The target is an M67 family metallopeptidase from unclassified Euryarchaeota, or possibly one domain of it. Its binding site combined an exposed helix, a loop rich in aromatic residues, and flanking charges. The binder was a helical minibinder of 77 residues.

Target sequence: MKEEPERDREASRPGDATSVQITKSVVEAIKRHGRETYPDEGCGFLLGPDATPRRIDEFRAARNIEAEDRDMRYRVDPAETLGLTKELSGSGREILGFYHSHPDHPARPSVTDLDRGFTWYTYVIVAVEKGRPVDLRAWSLDDRDGRRTFREVEIELV

Starting binder sequence: MKLTKKDREIAAERLRKILVKKAETEEFKAMSQEEREEQLGRMLNEFISFLKQVADEESVEKVRKEGEKIKKELLSQ

Folding the sequences together gives this model.
């Protein structure tokens, strides 16, 4: 569909970039976590240095605190997020994004993901089909004129 | 919960980084002044919405006031 000539119009900062670097160890940890939490949605934090291009080199699992429908929704405890923000303060490292799994659904954001997302973060979704990780994709939330959409971000495996 | 002064400073510094990095983008620089204000306002509101989930109203308001100052600084450039 789309061609190469017009691809690179917004690679000026984290969250708007056309690609994100993710280490092999993080990809493997995310796949393992998604497998282990199946059939619930797993979730966790993606960490790395304050750098451009964005580089995710650490994964930390989080508890999915949704009480019901955990196979279709997730919620990270905001206290975990704040605590991790405090832990990282002054370290040169940041929360760069979040991972969650989609048991038996594509690695594409849902309407709920769209409603709950923040424009700063990279979102990595792993599709876990019948307990097997089968697809892993990265997304960035774009909010133009109040119109919120996820845009797929290329993963550079490093 | 009630945030200590140090915790509010950490939150405000995080907020500043987020807003400053947005303002440095070519996309933001190409916006009208009204669009810039709306964009930074939405990002500030996103941050405050998160903070309301973990902090009491007084703490949130103090961080919001710092965020408004940061926004005003960025819009005056």
């Amino acid at each position: 569909m789309k061609e190469e000539p017009e691809r690179d119009r917004e690679a000026s900062r984290p969250g708007d970039a056309t690609s994100v670097q993710i280490t092999k160890s993080v990809v493997e940890a995310i796949k393992r976590h998604g497998r282990e939490t199946y059939p619930d949605e797993g979730c966790g934090f993606l960490l790395g240095p304050d750098a451009t291009p964005r580089r995710i080199d650490e994964f930390r699992a989080a508890r999915n605190i949704e009480a019901e429908d955990r196979d279709m929704r997730y919620r990270v405890d905001p206290a975990e997020t704040l605590g991790l923000t405090k832990e990282l303060s002054g370290s040169g490292r940041e929360i760069l994004g979040f991972y969650h799994s989609h048991p038996d659904h594509p690695a594409r954001p849902s309407v709920t993901d769209l409603d709950r997302g923040f424009t700063w973060y990279t979102y990595v979704i792993v599709a876990v089909e019948k307990g097997r990780p089968v697809d892993l994709r990265a997304w960035s939330l774009d909010d133009r004129d109040g119109r919120r959409t996820f845009r797929e971000v290329e993963i550079e495996l490093v | 919960m009630k945030l200590t002064k140090k915790d509010r400073e950490i939150a405000a510094e995080r907020l500043r980084k987020i807003l400053v990095k947005k303002a440095e983008t070519e996309e933001f620089k190409a916006m009208s002044q009204e669009e810039r204000e709306e964009q930074l306002g939405r990002m500030l509101n996103e941050f405050i919405s998160f903070l309301k989930q973990v902090a009491d109203e007084e703490s949130v308001e103090k961080v919001r006031k710092e965020g408004e100052k940061i926004k005003k600084e960025l819009l005056s450039q």

At the start, binder helix 1 ran from target K86 toward E94, D50 and W120, while helix 3 lay across target P78, L82 and F118 and reached D143 and R148. All structures and binding outcomes here were predicted by a model, not measured. Each variant was made from the best design so far, called the parent, and replaced it only if predicted to be better.

## K17→Q + K21→S

In binder helix 1, K17 formed salt bridges with target D50 and E94, while K21 paired with D50 and rested against W120. With both replaced, predicted binding fell sharply below the parent's. The model could not place the binder reliably. Removing positive charge opposite an acidic patch was a plausible cause, though neither edit was tested alone.

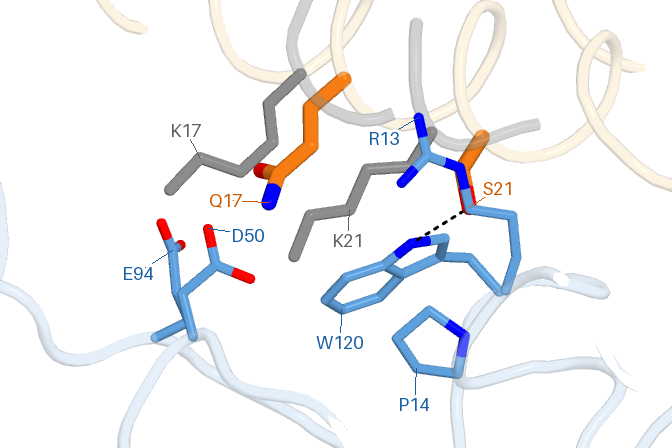
K17→Q + K21→S near target R13, P14, D50, E94 and W120, with old side chains gray, new ones orange and target residues blue. In every panel, a dashed line is a polar contact in that particular model; the discussion ignores those that don't recur across predictions.

## Q39→K

Binder Q39, in helix 3, only grazed target D143. The predicted outcome of lysine here was a loss of engagement. K39 hydrogen-bonded to the D143 backbone, but binder K17 lost its salt bridge to target D50, which may have outweighed the gain.

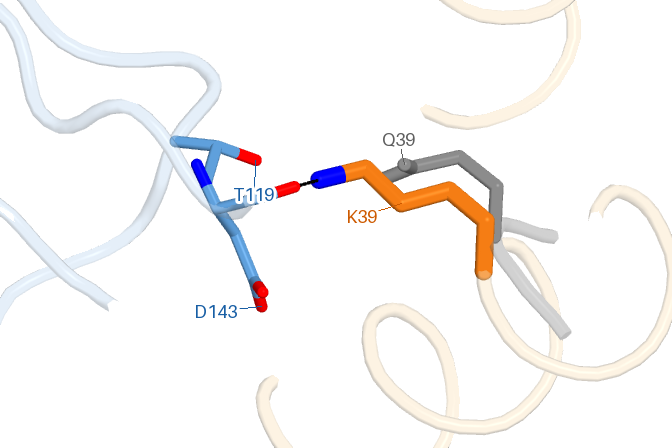
Q39→K beside target T119 and D143.

## K21→R

This edit changed the helix 1 lysine that touched target D50 and W120. Predicted affinity improved, and R21 was carried forward. Arginine kept both contacts and added a hydrogen bond to target T52, while binder R14 gained one to target Y121. Its broad guanidinium group probably suited this polar loop by preserving the charge and offering more hydrogen-bond donors.

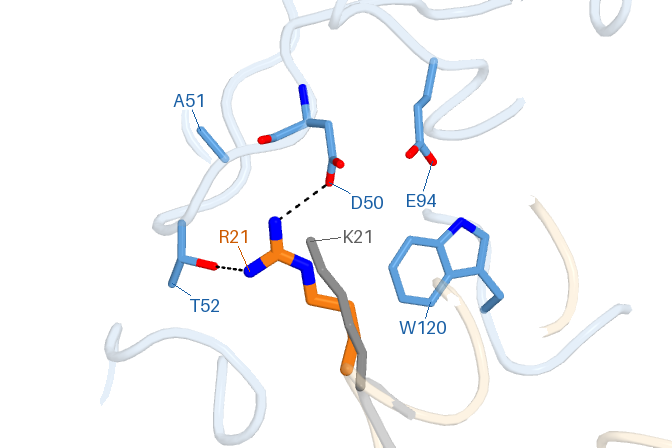
K21→R among target D50, A51, T52, E94 and W120.

## A11→L

Binder A11, in helix 1, had no consistent contact with the target. Per the model, leucine probably boosted affinity, and this variant became the parent. L11 settled against target L82, although binder R14 lost its bond to target Y121. The larger side chain likely covered hydrophobic surface that alanine could not reach.

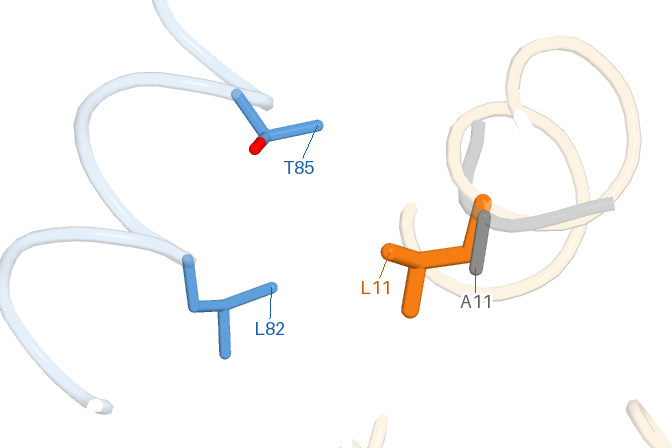
A11→L beside target L82 and T85.

## I10→A

Binder I10, also in helix 1, lay against target K86 and S89. Shortening it to alanine greatly destabilized the modelled complex. A10 merely brushed target T85, K86 and S89, and new contacts from binder R14 to target T85 and Y121 did not compensate. Isoleucine's bulk probably supplied a close fit against the target helix.

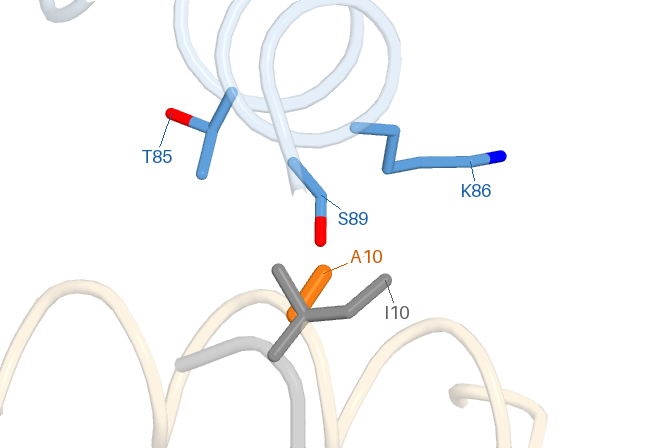
I10→A beside target T85, K86 and S89.

## E9→K

Binder E9 sat in helix 1 without a regular target partner. Reversing its charge gave a predicted binder about equivalent to the parent. K9 also stayed clear of the target, which likely explained the tolerance, although binder K17 picked up a salt bridge to target D50.

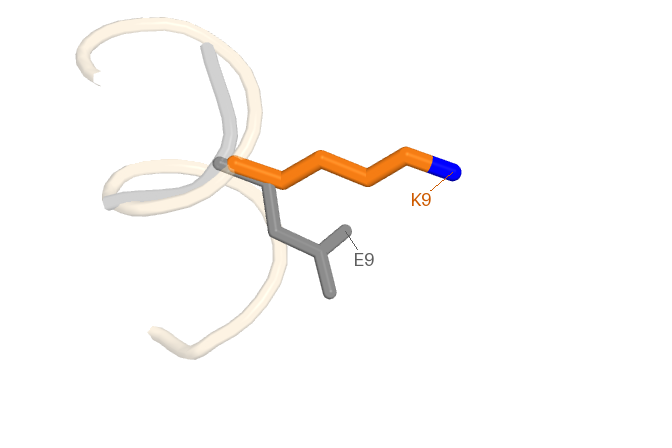
E9→K, with no target residue near enough to draw.

## A23→M + Q39→K

Binder A23, in helix 1, had no lasting target contact, and Q39 skimmed target D143. With both edits, modelled binding moved upward, and the pair was kept. M23 remained off the interface, while K39 formed a salt bridge with D143. Binder R14, E27 and E46 also gained packing against target T85, R144 and W120, respectively. The charge pair may have helped, but Q39→K alone had hurt an earlier parent, so neither edit could take the credit.

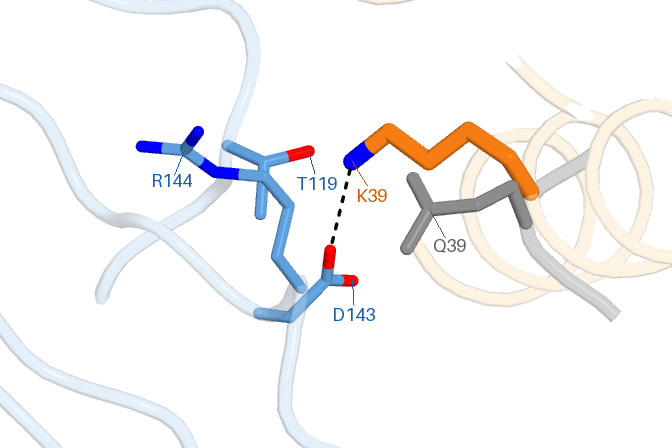
Q39→K near target T119, D143 and R144.

## F47→S

Binder F47, in helix 3, leaned on target W120. The computed result of serine was a loss of engagement. S47 made no sustained contact, and among other rearrangements binder R14 lost its hydrogen bond to the backbone of target I95. A small polar group probably could not replace an aromatic ring against tryptophan.

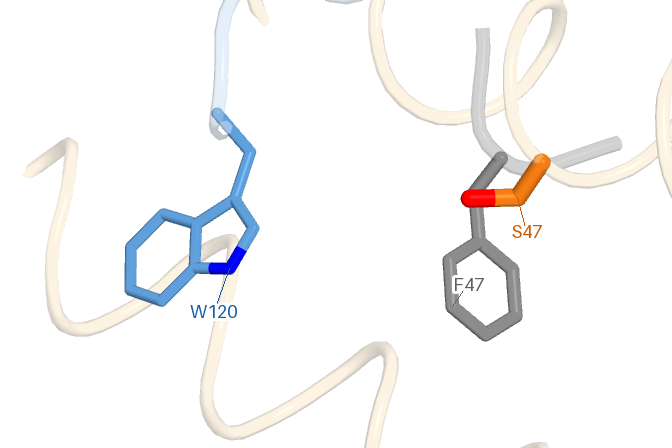
F47→S beside target W120.

## L11→F

This edit put an aromatic ring where binder L11 met target L82. Predicted affinity worsened greatly. F11 touched both L82 and T85, but binder E27, R42 and E46 lost packing against target R144, D143 and W120, respectively. The ring may have been too bulky to let the rest of the binder sit closely.

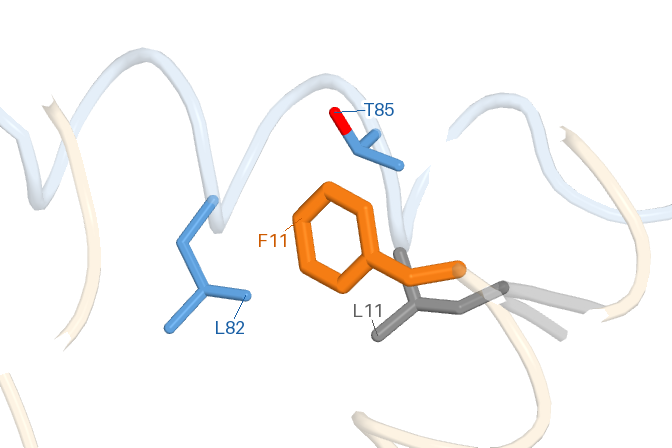
L11→F beside target L82 and T85.

## E26→R

Binder E26, in helix 2, made only glancing contact with target D16. Per the model, arginine probably did not alter affinity. R26 found no stable partner, and binder R14 lost its packing against target T85. The position seemed too peripheral for an opposite charge to pair usefully with D16.

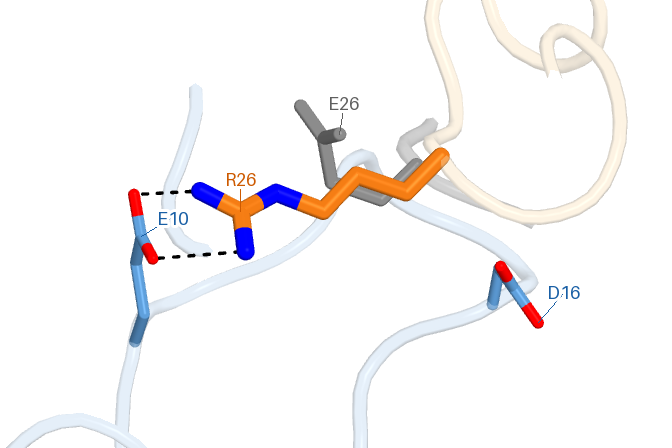
E26→R near target E10 and D16.

## D7→E

Binder D7, in helix 1, lay against target K86 and formed a salt bridge with it. Lengthening it to glutamate destabilized the predicted complex. E7 kept both interactions, but binder E46 and F47 lost packing against target W120, as did binder F50 against target L82. Accommodating the extra methylene may have nudged helix 3 out of place.

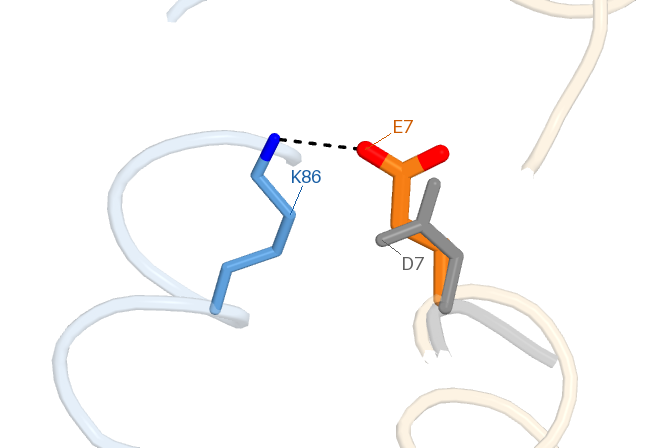
D7→E beside target K86.

## E46→R

Binder E46, in helix 3, nestled against target F118, T119 and W120. It hydrogen-bonded to the side chain and backbone of T119 and paired with target R148, despite the nearby negative charge of target D143. Arginine made a far poorer predicted binder than the parent. R46 still touched F118 and reached the backbone of target D115, but lost the T119 bonds and placed positive charge beside R148. Both the broken network and the repulsion likely contributed.

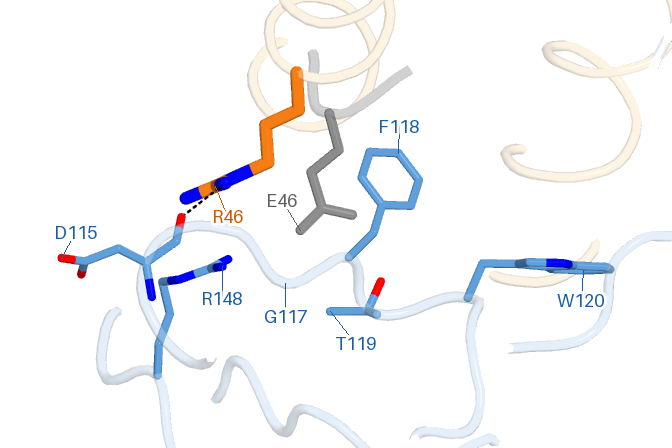
E46→R among target D115, G117, F118, T119, W120 and R148.

## R14→E

Binder R14, in helix 1, touched target T85, paired with E94 and hydrogen-bonded to the I95 backbone. After the charge reversal, modelled binding moved neither clearly up nor down. E14 kept the T85 contact but faced a like charge in E94. Binder K17 and R21 gained salt bridges to target D50 and E94, respectively, so these neighbours may have compensated.

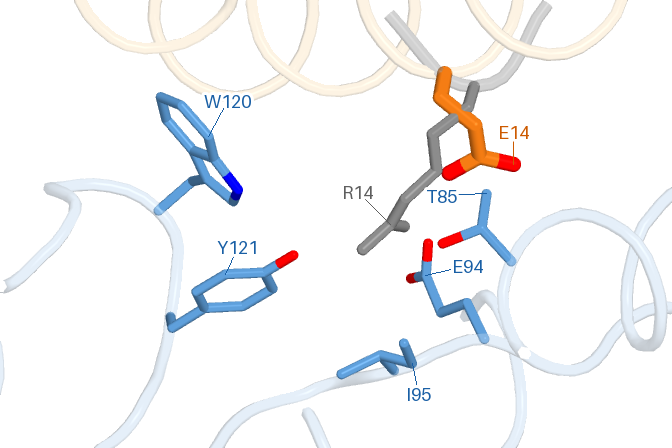
R14→E among target T85, E94, I95, W120 and Y121.

## L11→Y

Tyrosine replaced the binder leucine resting on target L82. The predicted outcome was a large loss of engagement. Y11 contacted L82 and T85, and the binder shifted, bringing its M1 onto target A79 and its L3 and D7 onto L82. As with phenylalanine, binder E27 lost packing against target R144, again suggesting too much bulk at position 11.

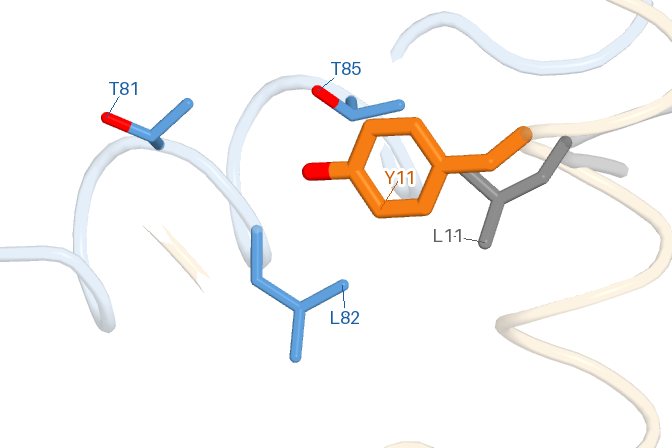
L11→Y beside target T81, L82 and T85.

## E46→R + F47→R

These edits replaced binder E46, which engaged target F118 through W120 and R148, and binder F47, which touched W120. Predicted affinity dropped steeply. No dependable bound arrangement emerged, so new contacts could not be read. E46→R had been very damaging alone, leaving the contribution of F47→R unknown.

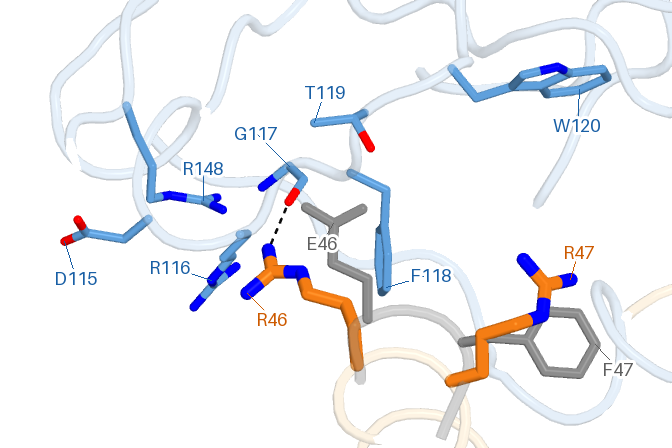
E46→R + F47→R near target D115 through W120 and R148.

## E26→N

Binder E26, at the fringe of target D16, became a neutral amide. According to the model, this probably left affinity unchanged. N26 had no persistent target contact and other contacts held, consistent with a position that contributed little.

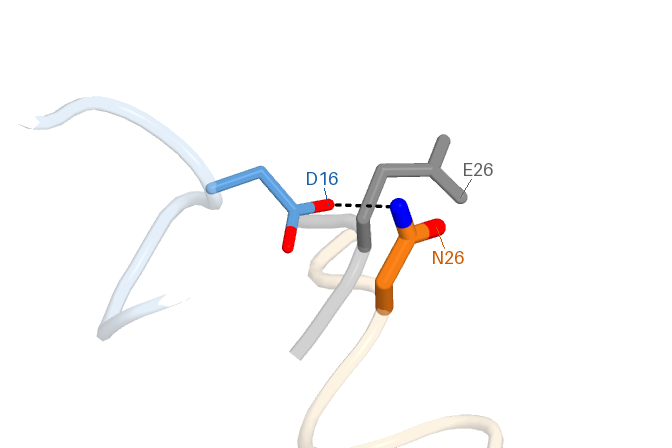
E26→N near target D16.

## L11→I + E46→D

Binder L11 touched target L82, while binder E46 held the target's T119 loop and R148. Together, these conservative edits strongly destabilized the computed complex. I11 still met L82, and D46 kept target F118 and R148 but lost the T119 hydrogen bonds and W120 packing. Aspartate may have been too short to span the network, although isoleucine's different branching could also have mattered.

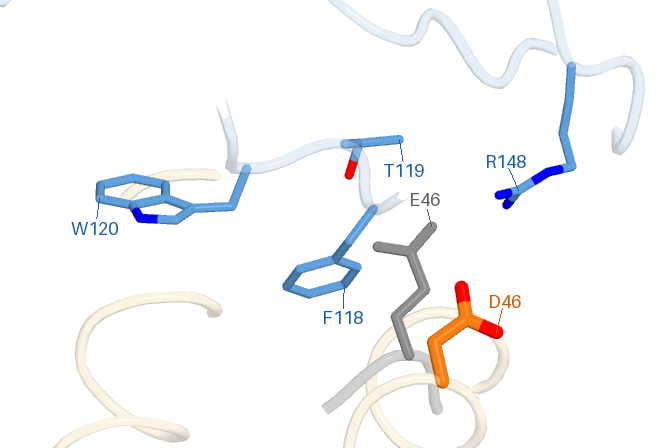
E46→D beside target F118, T119, W120 and R148.

## The final design and the target's preferences

The best design came from the A23→M + Q39→K variant and carried A11→L + K21→R + A23→M + Q39→K in all. It was predicted to bind far better than the start, with a confidently modelled interface.

Final binder sequence: MKLTKKDREILAERLRKILVRKMETEEFKAMSQEEREEKLGRMLNEFISFLKQVADEESVEKVRKEGEKIKKELLSQ

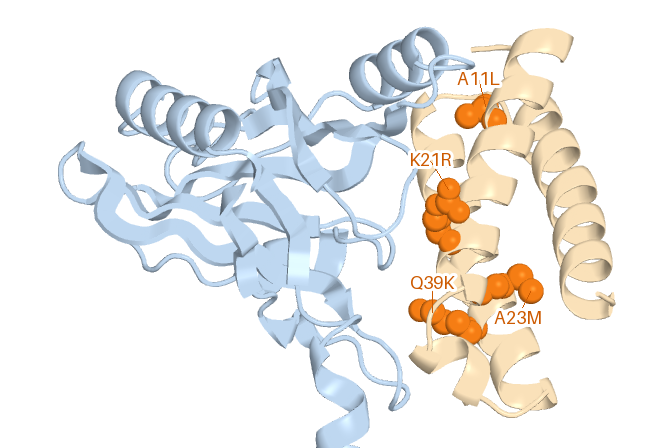
The final complex, with the target pale blue, the binder pale orange and side chains that differ from the start as orange spheres.

Along the target helix, the predictions favored closely sized binder side chains: aspartate at 7 for target K86, isoleucine at 10 against K86 and S89, and leucine at 11 against L82. Near target D50 and E94 they favored positive charge, with arginine preferred to lysine at binder position 21.

At the target's aromatic loop, they favored binder E46, linking target T119 and R148, and binder F47 against target W120. Binder F50 and V54 covered target P78 and L82, and binder I18 met W120, but these were never varied. Binder K39, opposite target D143, was favored only in the variant that also introduced M23.

The tested edits at binder positions 9, 14 and 26 made little predicted difference. The predictions argued against lengthening binder D7, shrinking I10 or F47, placing an aromatic ring at 11, removing both positive charges at 17 and 21, or reversing the charge at 46.